# Interface replacements in a minibinder against a DUF4913 domain-containing protein

The starting design was an 87-residue helical minibinder that met its target, a DUF4913 domain-containing protein, mainly through helix 5, supported by helices 2 and 4 and an N-terminal loop. All structures and outcomes here were computed rather than measured, so every effect on binding is a prediction.

Target sequence: MDWEEKSSSEGNEDVEEQPPAELVYANVAEFVTEMLAPMYRRQLDPAGRSNTFTWCAQWWRHDEAVSRLTGLWRAWENLRLDPATGLAVWWQNYADPTMRVLFEEKGPFHGCTPREHSPKGVPLTLEPPPEGLFD

Starting design: SERRFLGITYAELAAKFRDPEIRAKMREVYQKTKDFLGISDEEFDAVVDRTPAIIEAAADNNELFAGFDSESERRLFNILAVLARAQ

A model of the two together, with the target as the first chain:
């Protein structure tokens, strides 16, 4: 509630819903390269060692990772607009959960190492639902 | 030569970390986030004081975040740099 009061001192004119959103990064690749990755210092051992973090240097080849990182980037662009607490929220509620998923040994980067894109994940197997079930 | 973080030059960012009015706002923001960060008041002061030199050295060695000693300090720097950029 308190941050709304502070934004209202600038926002007397910006009562409506469309703040002039100015992106710091033009795309998810700039965000990952210039902000996110440099922030993380982790032991990125090859697959098979315990107590390590799984990562792929060619992260852009993993559709799930791209989608999750795109969401993380856009949350950052929104939450930075409250410089008092927005990034604390971003770290706790967005970055930590997102990166925990990406770092999982059997997560989106399963099979990859920091030096080799060697994914072992496959698309989920599906059967078609009965006709009309979702009508 | 003209390295950037958050869309502004390193020189501009370093100058903002030296600006007394901006530093006062940094302390206010730190007070709201310090429980999350686990950083003491003494540690905050030490980080803010050495940040301009870290930024300037990074122009030479391309290692902006390596100048900070812990994940908590890197998160603090990120939060304060966003604030500084907005000023």
């Amino acid at each position: 509630m308190d941050w709304e009061e502070k934004s209202s001192s600038e926002g007397n004119e910006d009562v409506e819903e469309q703040p002039p959103a100015e992106l710091v990064y033009a795309n998810v690749a700039e965000f990952v390269t210039e902000m996110l990755a440099p922030m993380y210092r982790r032991q990125l051992d090859p697959a098979g060692r315990s107590n390590t973090f799984t990562w792929c240097a060619q992260w852009w080849r993993h559709d799930e990772a791209v989608s999750r990182l795109t969401g993380l980037w856009r949350a950052w662009e929104n939450l930075r607009l409250d410089p008092a607490t927005g990034l604390a929220v971003w770290w706790q509620n967005y970055a930590d959960p997102t990166m925990r998923v990406l770092f999982e040994e059997k997560g989106p980067f399963h099979g990859c190492t920091p030096r080799e894109h060697s994914p072992k994940g496959v698309p989920l197997t599906l059967e078609p639902p009965p006709e009309g079930l979702f009508d | 030569s003209e390295r950037r973080f958050l869309g502004i030059t390193y020189a501009e960012l370093a100058a903002k970390f030296r600006d007394p009015e901006i530093r006062a706002k940094m302390r206010e923001v730190y007070q709201k986030t310090k429980d999350f960060l686990g950083i003491s008041d003494e540690e905050f002061d030490a980080v803010v004081d050495r940040t301009p030199a870290i930024i300037e050295a990074a122009a030479d060695n391309n290692e902006l975040f390596a100048g900070f000693d812990s994940e908590s300090e890197r998160r603090l720097f990120n939060i304060l740099a966003v604030l500084a950029r907005a000023q």

Along binder helix 5, Asn78, Ile79, Val82 and Leu83 lay across the target's Met39, Leu87, Arg80 and Pro83. Binder Glu71 and Arg75 formed salt bridges with target Arg42 and Asp96, respectively. Helix 4 covered target Pro38 and Met39, helix 2 rested against the stretch from Ala84 to Gln92, and the loop reached Met35 and Trp76. Each trial modified the incumbent, the best design up to that point.

## Helices 2 to 5

Trial 1 combined F36N and N78D. Binder Phe36 had rested against target Ala88, Trp91 and Gln92, and binder Asn78 against target Met39. The pair scored below the incumbent, and the variant could not be placed reliably on the target. Losing an aromatic contact or bringing a charge to a nonpolar surface could each have been responsible.

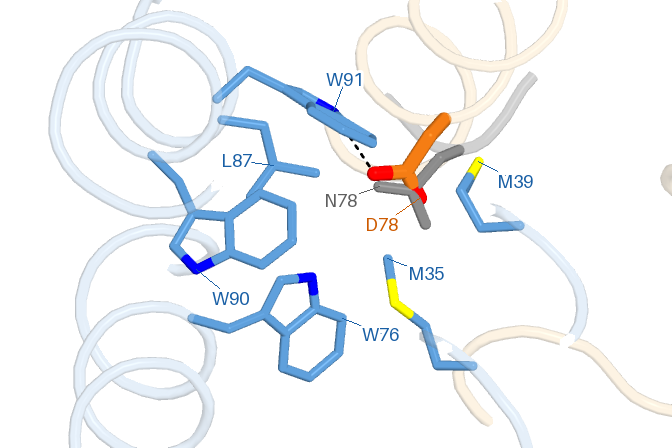
N78D, with the old side chain in gray, the new one in orange and target residues, including Met35, Met39 and Trp91, in blue. Only one of the repeated predictions is pictured each time, with dashes for its possible hydrogen bonds; the text follows the consensus of the predictions, so the two can differ.

Trial 2 made the replacement V47I in helix 3, where the valine had no persistent contact with the target. Predicted binding was essentially unchanged, and the incumbent stayed. Isoleucine made no lasting contact either, so its extra carbon probably mattered little.

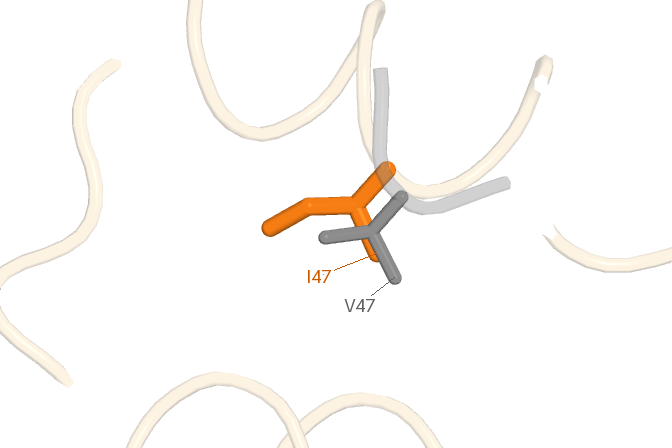
V47I, with no target residue near enough to draw.

In trial 3, F65Q replaced the helix 4 ring that covered target Pro38 and Met39. This was predicted to impair binding. No dependable bound arrangement emerged, plausibly because a polar amide is a poor partner for those nonpolar side chains.

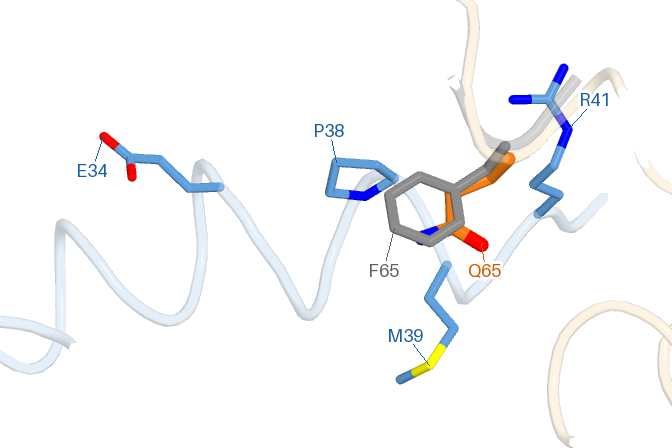
F65Q beside target Glu34, Pro38, Met39 and Arg41.

Trial 4 paired A57E in helix 3 with N61P in helix 4, where neither original residue had consistently touched the target. The result was a predicted gain, and both replacements entered the incumbent. Glu57 stayed out of contact, while Pro61 settled against target Pro38. Elsewhere, binder Ala86 reached target Pro83, and binder Phe36 left target Ala88. The new proline contact was a plausible cause, although this trial alone could not separate the replacements.

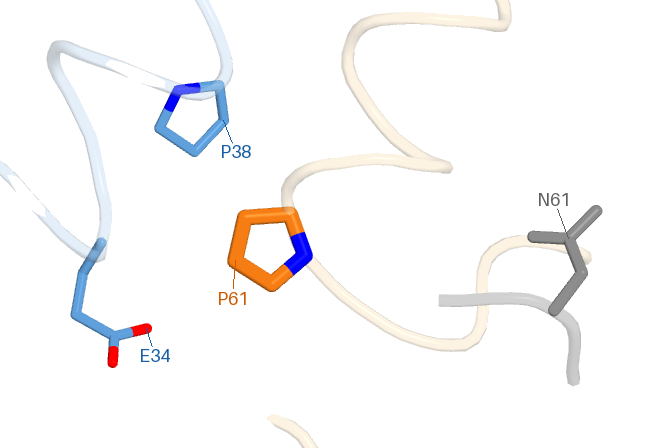
N61P near target Glu34 and Pro38, with the old binder superimposed on the new pose.

## Helix 5 and target Trp91

Trial 5 introduced N78L, replacing an asparagine that touched target Met39 and, in this incumbent, hydrogen-bonded to Trp91. Predicted binding was improved, and the replacement was carried forward. Leu78 nestled among target Met35, Met39 and Trp91. Binder Phe36 regained target Ala88, binder Ala86 lost target Pro83, and binder Arg75 no longer sat close to target Arg42. Filling this hydrophobic patch apparently outweighed the lost hydrogen bond.

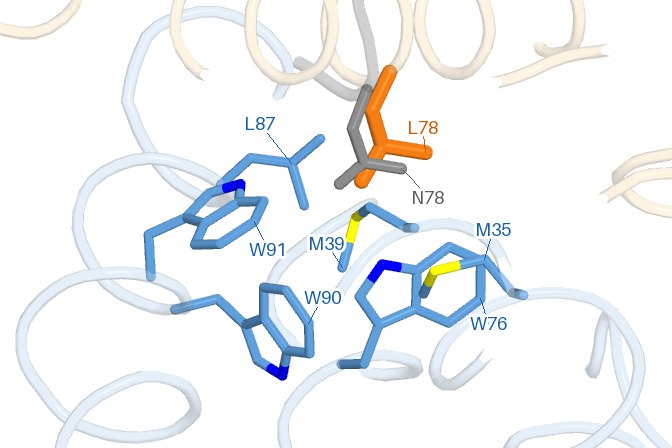
N78L among target Met35, Met39, Trp76, Leu87, Trp90 and Trp91.

Trial 6 tested R75Y, at an arginine that lay against target Trp91 and paired with Asp96. The predicted loss was large, and the variant's position on the target was uncertain. Tyrosine can stack with tryptophan but has no positive charge, so the missing salt bridge was a likely cause.

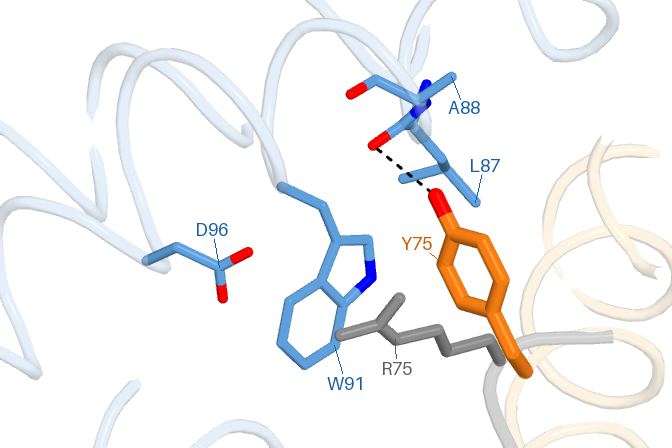
R75Y beside target Leu87, Ala88, Trp91 and Asp96.

## The supporting helices and loop

In trial 7, P61K replaced the binder proline, which by then touched target Glu34 as well as Pro38. The variant scored far below the incumbent. Lys61 found no stable partner, not even the acidic Glu34, and the backbone hydrogen bond between binder Asn62 and target Arg41 disappeared. Proline may have supplied both a compact contact and a backbone shape that positioned its neighbor.

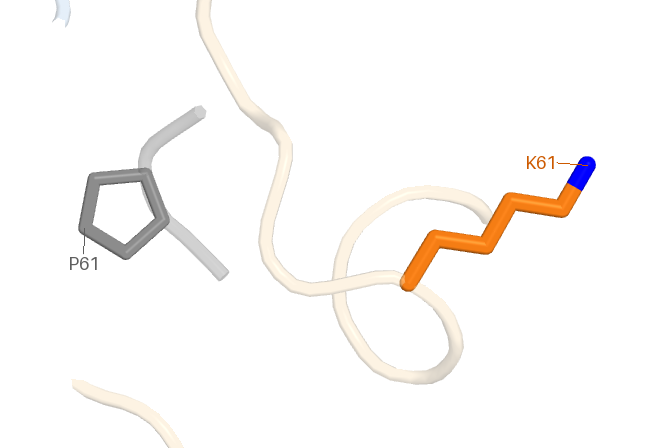
P61K, with the old binder superimposed on the new pose and no target residue near enough to draw.

Trial 8 applied F65V to the ring over target Pro38 and Met39. Predicted binding was reduced. Valine still touched both, and binder Leu78 reached target Leu87, but binder Asn62 lost its hydrogen bond and binder Arg75 again approached target Arg42. A small branched side chain probably covered the patch less fully than phenylalanine.

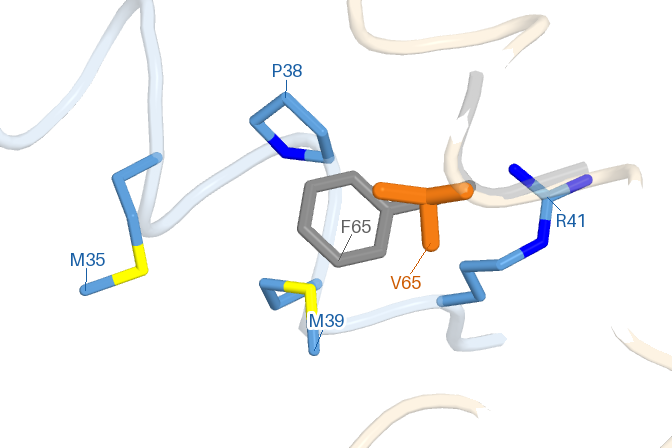
F65V beside target Met35, Pro38, Met39 and Arg41.

Trial 9 placed T33V in helix 2, where the threonine only grazed target Ala84. It scored about level with the incumbent and was not kept. Val33 leaned on target Thr85, a contact that seemingly added little.

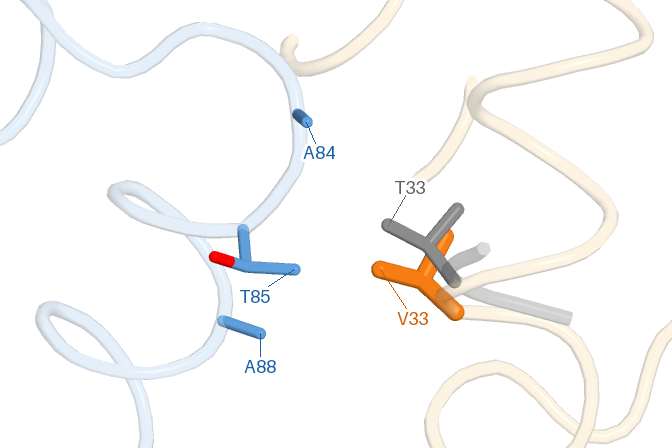
T33V near target Ala84, Thr85 and Ala88.

Trial 10, P61N, exchanged the proline against target Glu34 and Pro38 for the original asparagine, leaving binder Glu57 in place. This was predicted to diminish binding sharply. Asn61 made no lasting contact and binder Asn62 lost its bond to target Arg41, although binder Leu78 picked up target Leu87. By isolating position 61, this reversal pointed to proline as the main source of the gain in trial 4.

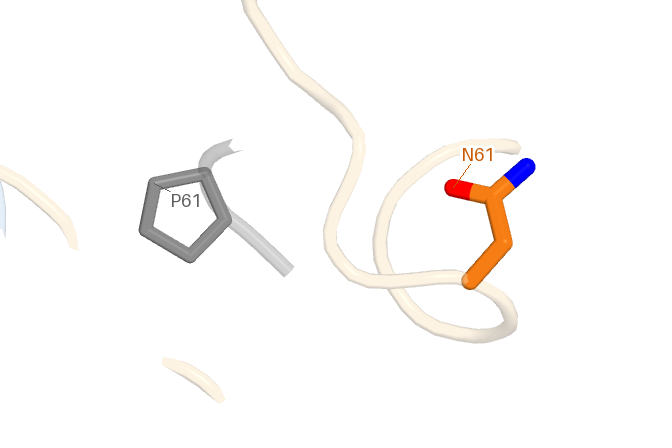
P61N, with the old binder overlaid on the new pose and no target residue within drawing range.

Trial 11 joined F5M in the loop with F65I. Binder Phe5 had rested on target Met35, and binder Phe65 on target Pro38 and Met39. Together they brought a large predicted loss. Met5 merely brushed target Glu34, Ile65 kept the phenylalanine's partners, and binder Arg75 sat near target Arg42. Removing the rings probably thinned the hydrophobic coverage, but each replacement's share was unknown.

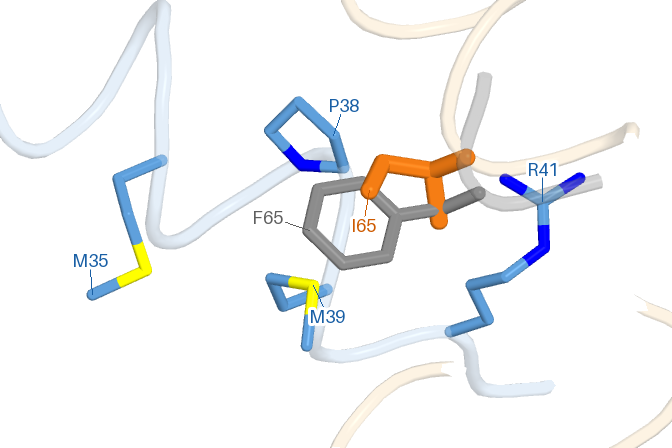
F65I beside target Met35, Pro38, Met39 and Arg41.

In trial 12, F65D put aspartate in place of the phenylalanine on target Pro38 and Met39. It scored far below the incumbent, with no trustworthy bound pose. Burying a carboxylate against this nonpolar patch would be expected to cost it its water with little in return.

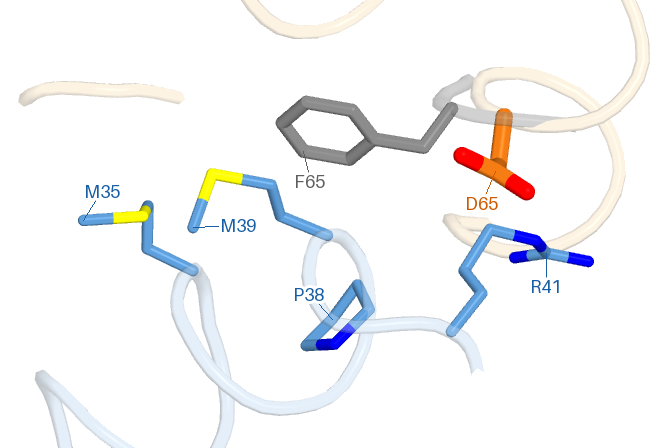
F65D overlaid on the earlier design's pose, with target Met35, Pro38, Met39 and Arg41.

Trial 13 made the replacement N62W, at the binder residue that shared a backbone hydrogen bond with target Arg41. Predicted binding stayed about the same, as did the incumbent. Trp62 preserved that bond and lay against target Ala37 and Pro38. Binder Lys32, Arg74 and Leu78 also gained contacts, with target Thr85, the Met39 backbone and Leu87, respectively. The contacts did not explain the absence of a gain.

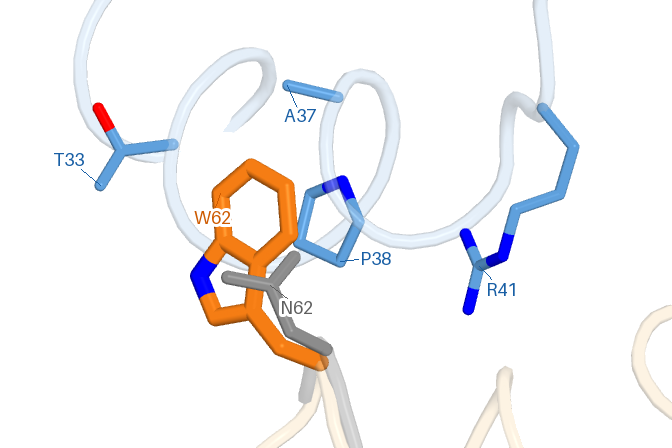
N62W near target Thr33, Ala37, Pro38 and Arg41.

Trial 14 introduced G7R in the loop, where glycine had made only glancing contact with target Val24. The replacement was predicted to boost binding and joined the incumbent. Arg7 lay against Val24 and hydrogen-bonded to its backbone. Binder Arg74 also bonded to the backbone of target Met39, while coming close to the like-charged Arg42. The long side chain probably helped anchor the loop, as glycine could not.

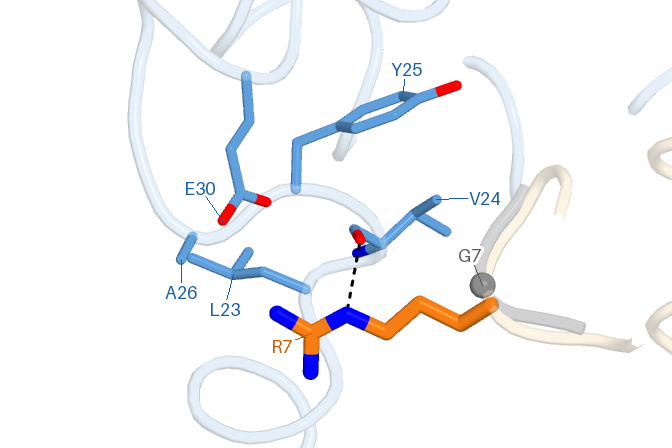
G7R beside target Leu23, Val24, Tyr25, Ala26 and Glu30.

## Around target Met39 and Arg41

Trial 15 tested R74W in helix 5. The arginine had hydrogen-bonded to the target's Met39 backbone and touched Arg41, close to the positive charges of Arg41 and Arg42. The outcome was a predicted loss. Trp74 contacted target Met39, Tyr40 and Trp91, and binder Leu78 reached target Leu87, but binder Leu6, Lys32 and Pro61 lost target Val24, Ala84 and Glu34, respectively. Relief of repulsion apparently did not repay those contacts and the hydrogen bond.

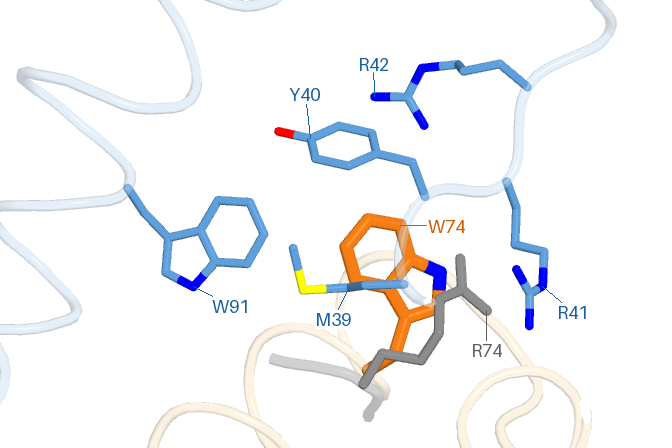
R74W among target Met39, Tyr40, Arg41, Arg42 and Trp91.

In trial 16, F65K substituted lysine for the ring on target Pro38 and Met39. Predicted binding was greatly reduced, and the complex could not be modeled with confidence. As with aspartate, the nonpolar patch probably tolerated charge poorly, and nearby target Arg41 may have added repulsion.

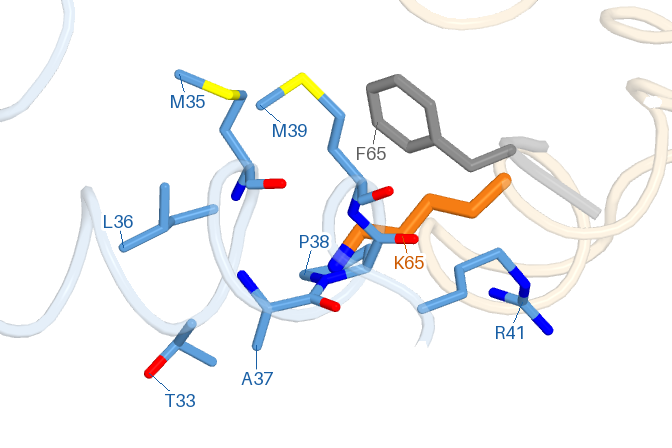
F65K overlaid on the earlier design's pose, with target residues including Met35, Pro38, Met39 and Arg41.

## The whole interface

The best design came from trial 14 and carried G7R, A57E, N61P and N78L. It scored far above the starting design, and its interface was predicted with confidence.

Final design: SERRFLRITYAELAAKFRDPEIRAKMREVYQKTKDFLGISDEEFDAVVDRTPAIIEEAADPNELFAGFDSESERRLFLILAVLARAQ

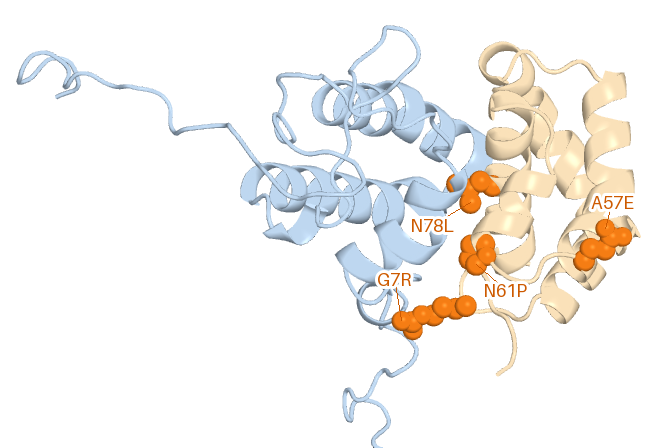
The final complex, with the target in pale blue, the binder in pale orange and side chains that differ from the start as orange spheres.

The predictions favored hydrophobic cover over target Met35, Pro38, Met39 and Trp91, supplied by leucine at binder position 78, proline at 61 and phenylalanine at 65. Around that core, they favored arginine at binder positions 75, 74 and 7, engaging target Asp96, the Met39 backbone and the Val24 backbone, respectively. Binder Phe5 and Phe36 seemed worth keeping, though neither was replaced alone.

The changes to avoid, by these predictions, were polar, charged or smaller branched residues at position 65, lysine or asparagine at 61, and the aromatics tried in place of Arg74 and Arg75. Extra contact at positions 33 and 62, like a conservative replacement outside the interface at 47, offered no predicted advantage.